Mutations at the interface between a nanobody and a bacterial glutaredoxin

The target was a bacterial glutaredoxin with the sequence: MSKKVYVYALSTCVHCKNTKKFLEEEGIEYDHVDVDQLTGDEREKVVNEIKEYNPKLSFPTLVVDGEKVIVGLQKDEIKEACGK

The starting binder was a 126-residue nanobody: EVQLVESGGGLVQAGDSLRLSCTASGRTFSIYSVAWFRQAPGKEREFVSVIVLIIDAIDYADSVRGRFSISADSAKNTVYLQMNSLKPEDTAVYYCAVRLDSGYGDVRDENVYDHWGQGTQVTVSS

Predicted starting complex, target first:
Amino acid sequence: MSKKVYVYALSTCVHCKNTKKFLEEEGIEYDHVDVDQLTGDEREKVVNEIKEYNPKLSFPTLVVDGEKVIVGLQKDEIKEACGK
Amino acid sequence: EVQLVESGGGLVQAGDSLRLSCTASGRTFSIYSVAWFRQAPGKEREFVSVIVLIIDAIDYADSVRGRFSISADSAKNTVYLQMNSLKPEDTAVYYCAVRLDSGYGDVRDENVYDHWGQGTQVTVSS
Repeated sequence: MSKKVYVYALSTCVHCKNTKKFLEEEGIEYDHVDVDQLTGDEREKVVNEIKEYNPKLSFPTLVVDGEKVIVGLQKDEIKEACGK
Repeated sequence: EVQLVESGGGLVQAGDSLRLSCTASGRTFSIYSVAWFRQAPGKEREFVSVIVLIIDAIDYADSVRGRFSISADSAKNTVYLQMNSLKPEDTAVYYCAVRLDSGYGDVRDENVYDHWGQGTQVTVSS
């Protein structure tokens, strides 16, 4: 059963771009949001979601199956969480 | 290069309010976050508050939550720290710091900050 990966990102963040590239290269299915491209209430809601997972407010923040939080491009940790 | 100037410090009584300002000049368009730190005599510098400008995300140290509020005025390149209900334990030199890069580091960690102001003294008498 595939793990669901969600990536909180910024559109201009190099680490975020590299993380998306890594997930694609490993064949890991993911969704994402570029928080800096949101506005108003939608951005506020997503920022509050990020704070619940990662109070450091650092990017990227990956959430696997809504439970496991991985901050940054932690290749080995990501592969382990996703059964690779 | 970014230059930072803090202002607004002073001597006040317990229960009073102060507003600190941190004005940035130079290349300010790439600032990721602005944070306030403070250092009391004989203590380590500690995190007070942060604003991540690109997403308007705000956080506070537990010791100041509900009493302090951070805000930004981009037209003036200025970040404010409104300090209400001041206590003697708030006495410290207050520093603003800017982070230019959104890397992995904790926005509350002083070590991720690239540029620092000179500091402004806040003294709260009982």

Residues are numbered sequentially along each chain, not by an antibody scheme, and belong to the binder unless assigned to the target. All structures and outcomes were predicted computationally and remain untested by experiment.

The site combined helices and loops. In CDR2, I55 lay against target V35, D36, R43, V47 and F59, D56 formed a salt bridge with target R43, and the backbones of I54 and I58 hydrogen-bonded to target R43 and K51, respectively. In CDR3, Y104 met target H15, while D106, V107 and R108 lined the target loop from P55 to L57. Each trial modified the best design so far, called the parent.

Trial 1. V52I left predicted affinity essentially unchanged and was not kept. Valine had only grazed target L57, whereas the larger isoleucine packed against it, and the I55 backbone gained a hydrogen bond to target R43. Losses elsewhere may have offset this: A57 and V107 stopped packing against target L57, and V107 lost its backbone hydrogen bond to target K56.

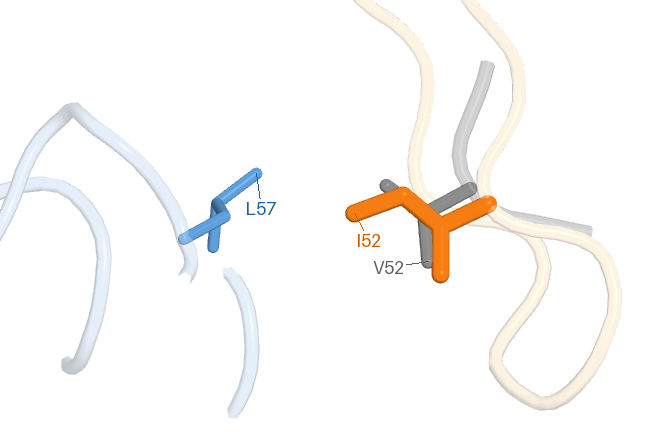
V52I beside target L57, with the old side chain in gray, the new one in orange and the target residue in blue. The close-ups each come from a single predicted structure, whose polar contacts are dashed; the description keeps to bonds found in a majority of the models.

Trial 2. D56E was predicted to be harmless but no help, so the parent stood. The longer glutamate preserved the salt bridge with target R43, suggesting that either acid could reach this flexible partner.

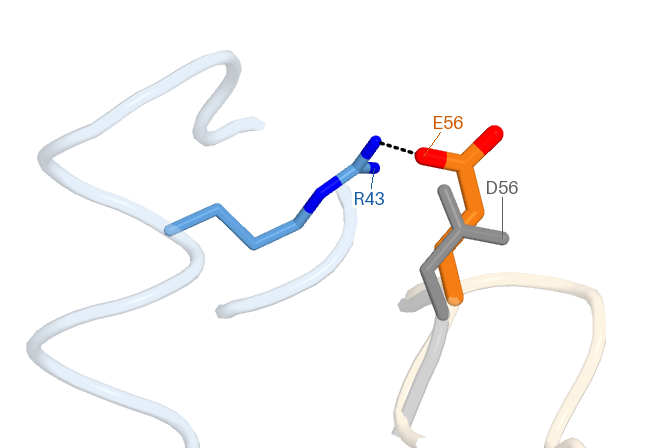
D56E beside target R43.

Trial 3. I58T performed about as well as the parent in silico and was not adopted. The isoleucine had bonded to target K51 through its backbone, which threonine could also do in principle, but the variant could not be placed reliably enough to tell.

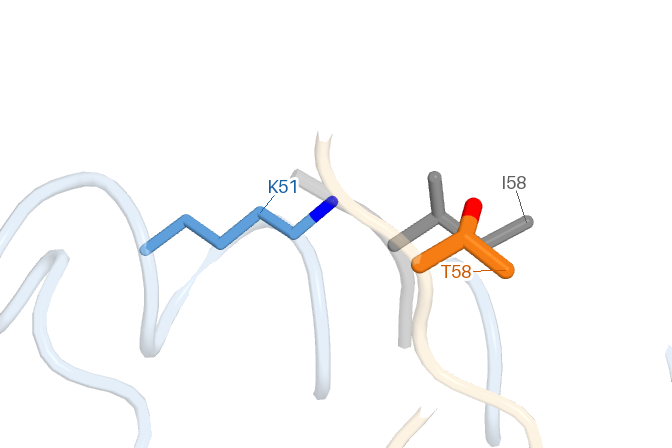
I58T beside target K51.

Trial 4. Combining I55M, Y104L and R108K gave a poorer predicted binder, which was discarded. In the parent, I55 had occupied a largely hydrophobic patch, Y104 had hydrogen-bonded to target H15 and the backbone of target L73, and R108 had rested on target P55. Removing the tyrosine hydroxyl or reshaping residue 55 could have been costly, but the binding geometry was uncertain and no mutation could be singled out.

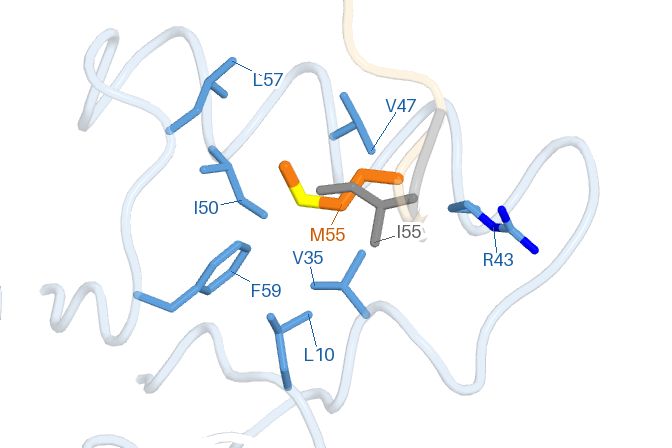
I55M among target residues including V35, R43, V47 and F59.

Trial 5. With V52A, I55L, Y104D and G105L, predicted affinity fell, and the parent was retained. The set shortened a side chain near target L57, altered the branching at 55, replaced the ring against target H15 with an acid, and added bulk near target K56 and S58. No dependable complex emerged to distinguish these effects.

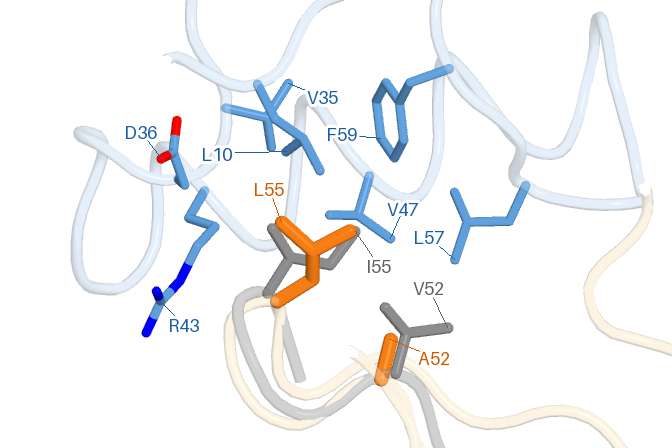
I55L and V52A with target residues including V35, V47, L57 and F59.

Trial 6. The combination of V52I, I58T and D59L outperformed the parent in silico and replaced it. Whereas D59 had merely brushed target P55, leucine packed against target K51 and L57. I52 also met target L57, and T58 kept the backbone bond to target K51. The gain came despite losing the D56 salt bridge, the contact of I55 with target V47, and a hydrogen bond from Y32 to the target L57 backbone. Since V52I and I58T had each been neutral alone, hydrophobic packing at 59 was the likeliest cause, although the mutations may have cooperated.

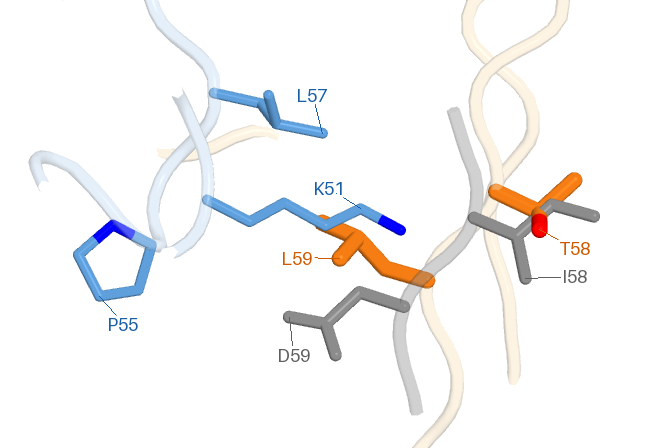
D59L and I58T with target K51, P55 and L57.

Trial 7. L59K was predicted to be harmful and was rejected. Its structure was uncertain, but a positive charge would plausibly be unwelcome where leucine had lain between the target's like-charged K51 and nonpolar L57.

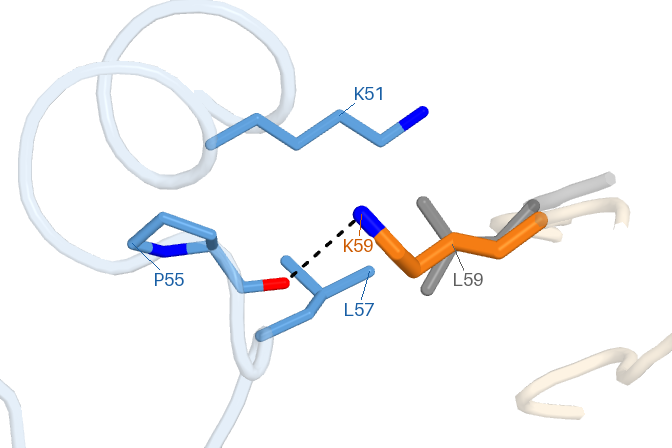
L59K with target K51, P55 and L57.

Trial 8. Predicted affinity rose with R108Q, which was carried forward. Arginine had only skimmed target P55 and K56, and glutamine stayed at the fringe of the latter. However, D106 gained a salt bridge with target K56, perhaps because removing a nearby positive charge made that pairing easier.

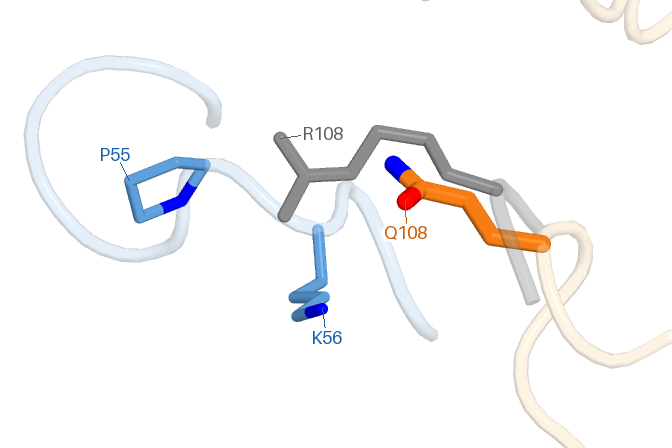
R108Q near target P55 and K56.

Trial 9. F29S, S33A, I54L and G105S together produced a better predicted binder, which became the parent. L54 added packing against target L10 while preserving the contacts with target D36 and R43. S105 came within light reach of target S58, and residues 29 and 33 had no stable target contact before or after. Elsewhere, S102 hydrogen-bonded to target T12, and Y104 gained packing against target S58 and V71. The benefit could not be assigned to any one mutation.

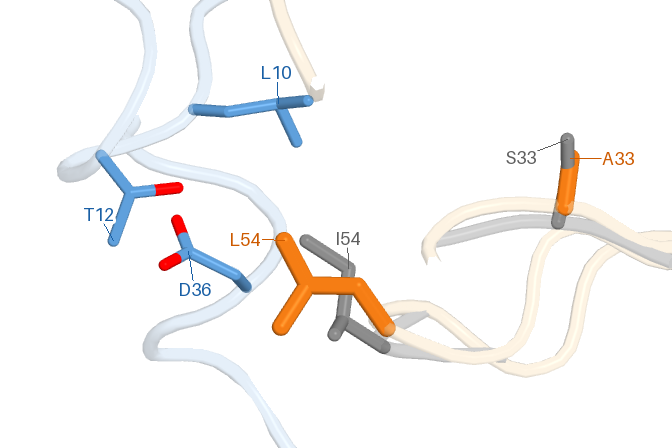
I54L and S33A with target L10, T12 and D36.

Trial 10. L59V underperformed in silico, so leucine stayed. Valine still packed against target L57 but no longer against target K51. Hydrophobicity alone therefore seemed insufficient without the length to span both residues.

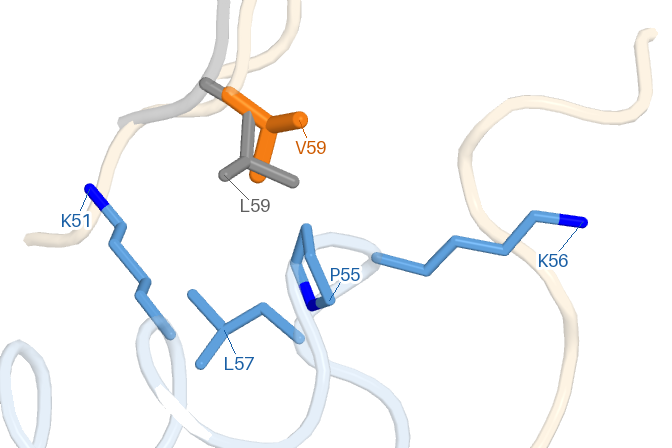
L59V with target K51, P55, K56 and L57.

Trial 11. R99L was predicted to be helpful and was incorporated. Neither side chain made a lasting contact with the target, so the effect was probably indirect, perhaps through the shape of CDR3. G103 gained a backbone-to-backbone hydrogen bond with target F59, while the contacts that S102 and Y104 had acquired in trial 9 were lost.

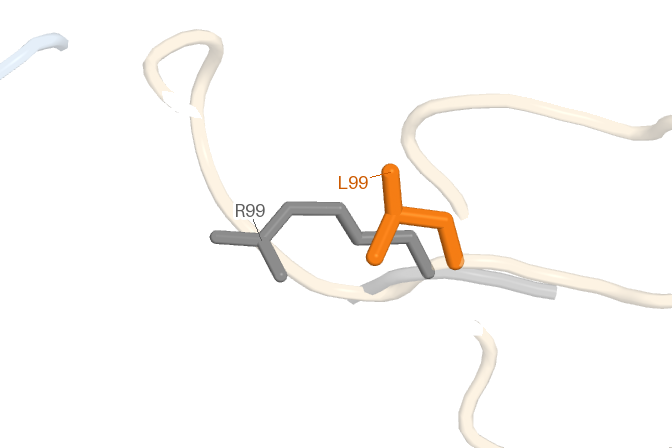
R99L, with no target residue close enough to be drawn.

Trial 12. T58I, L59D and S102A made a far poorer predicted binder and were dropped. Residue 58 kept its backbone bond, and residue 102 remained marginal to the interface. Aspartate at 59 gave up the packing against target K51 and L57, and the return of the D56 salt bridge did not compensate. Losing L59 was the probable cause, in keeping with trials 7 and 10.

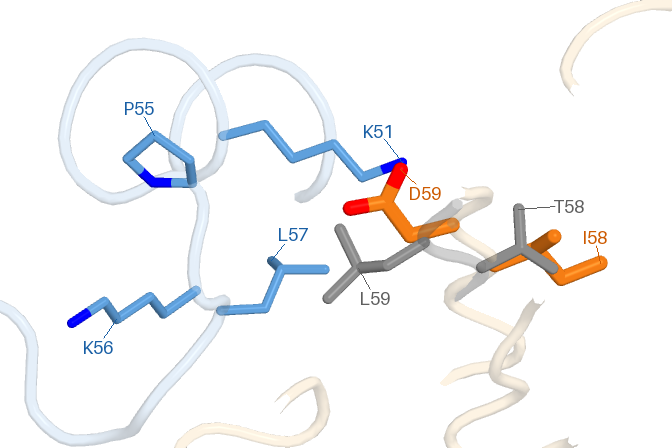
L59D and T58I with target K51, P55, K56 and L57.

Trial 13. With I55D, S102Q, G103D and D106G, predicted affinity fell steeply, and the parent remained. The variant had no reliable placement, leaving only the old contacts as a guide. An acid at 55 would have faced hydrophobic target V35 and F59 and acidic target D36. The set also removed the salt bridge partner of target K56 and may have disturbed the backbone bond at 103.

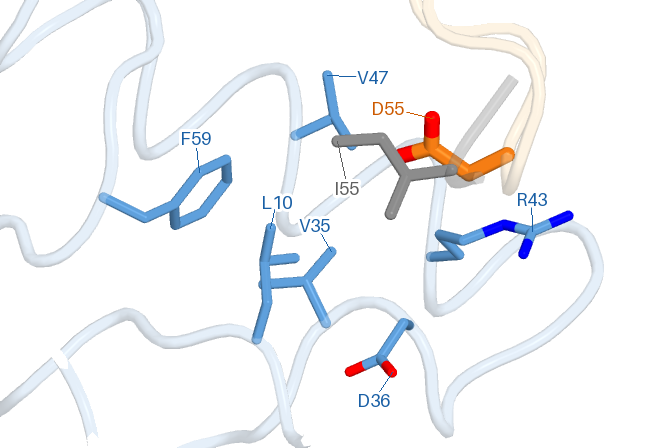
I55D, with the variant overlaid on the parent's pose, near target V35, D36, R43 and F59.

Trial 14. I55T, L59V and D106H were jointly predicted to be very harmful and were not retained. No trustworthy complex was obtained. L59V had already underperformed alone, and a more polar residue at 55 and the loss of the acid facing target K56 may have compounded that cost.

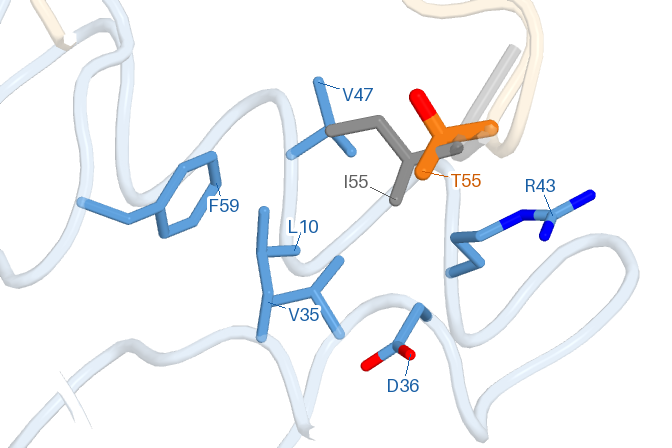
I55T, with the variant overlaid on the parent's pose, near target V35, D36, R43 and F59.

Trial 15. The variant carrying L54Y, G103A, D106R and V107N underperformed by a wide margin in silico and was set aside. Y54 kept the backbone bond to target R43 but lost the packing against target L10 and D36. A103 exchanged the bond to target F59 for contacts with target V14 and H15, and R106 disengaged from target K56, as expected of like charges. New contacts, including a hydrogen bond from N107 to the target L57 backbone, apparently could not offset these losses.

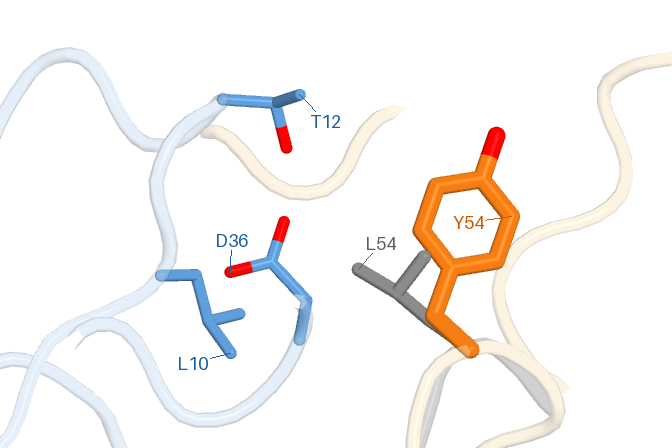
L54Y with target L10, T12 and D36.

Trial 16. G103L alone sharply lowered predicted affinity, and glycine was kept. Leucine packed against target V14, but the backbone bond to target F59 disappeared, as it had with alanine. That bond probably depended on the close approach or backbone flexibility that glycine allows.

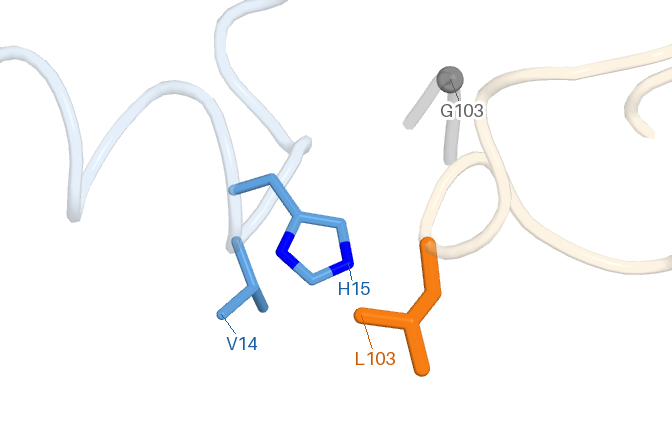
G103L near target V14 and H15, with the parent overlaid on the variant's pose.

Trial 17. L54V was predicted to be neutral, leaving the parent in place. Valine retained the backbone bond to target R43 without packing against target L10 or D36, suggesting that this packing contributed little.

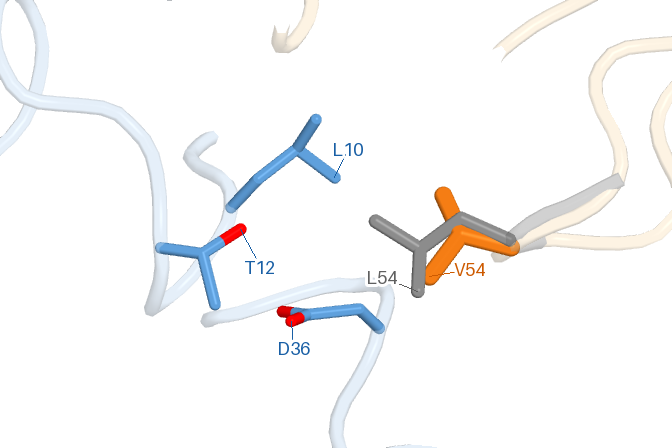
L54V with target L10, T12 and D36.

The best design overall came from trial 11 and was a far better predicted binder than the starting nanobody. It carried F29S, S33A, V52I, I54L, I58T, D59L, R99L, G105S and R108Q: EVQLVESGGGLVQAGDSLRLSCTASGRTSSIYAVAWFRQAPGKEREFVSVIILLIDATLYADSVRGRFSISADSAKNTVYLQMNSLKPEDTAVYYCAVLLDSGYSDVQDENVYDHWGQGTQVTVSS

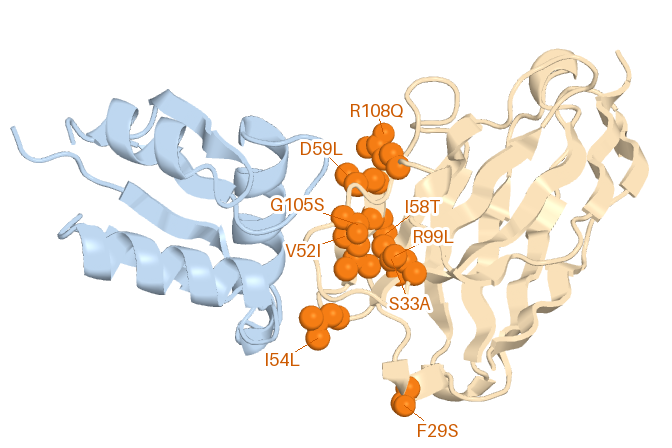
The final complex, with the target in pale blue, the binder in pale orange and the side chains that differ from the start as orange spheres.

Against this target, the predictions favored a hydrophobic CDR2 face, supported by backbone hydrogen bonds from 54 and 58 to target R43 and K51. Leucine at 59, spanning target K51 and L57, was preferred to shorter or charged residues. Isoleucine at 55, against target V35 and F59, appeared worth preserving, although it was only ever replaced alongside other mutations. Positions 52, 54, 56 and 58 tolerated modest substitutions.

In CDR3, the predictions favored glycine at 103 for backbone pairing with target F59, and uncharged leucine at 99 and glutamine at 108 over arginine. Less direct evidence supported an acid at 106 facing target K56 and tyrosine at 104 against target H15. The changes to avoid were shortening or charging residue 59, adding a side chain at 103 and, more tentatively, placing a polar residue at 55 or a positive charge beside target K56.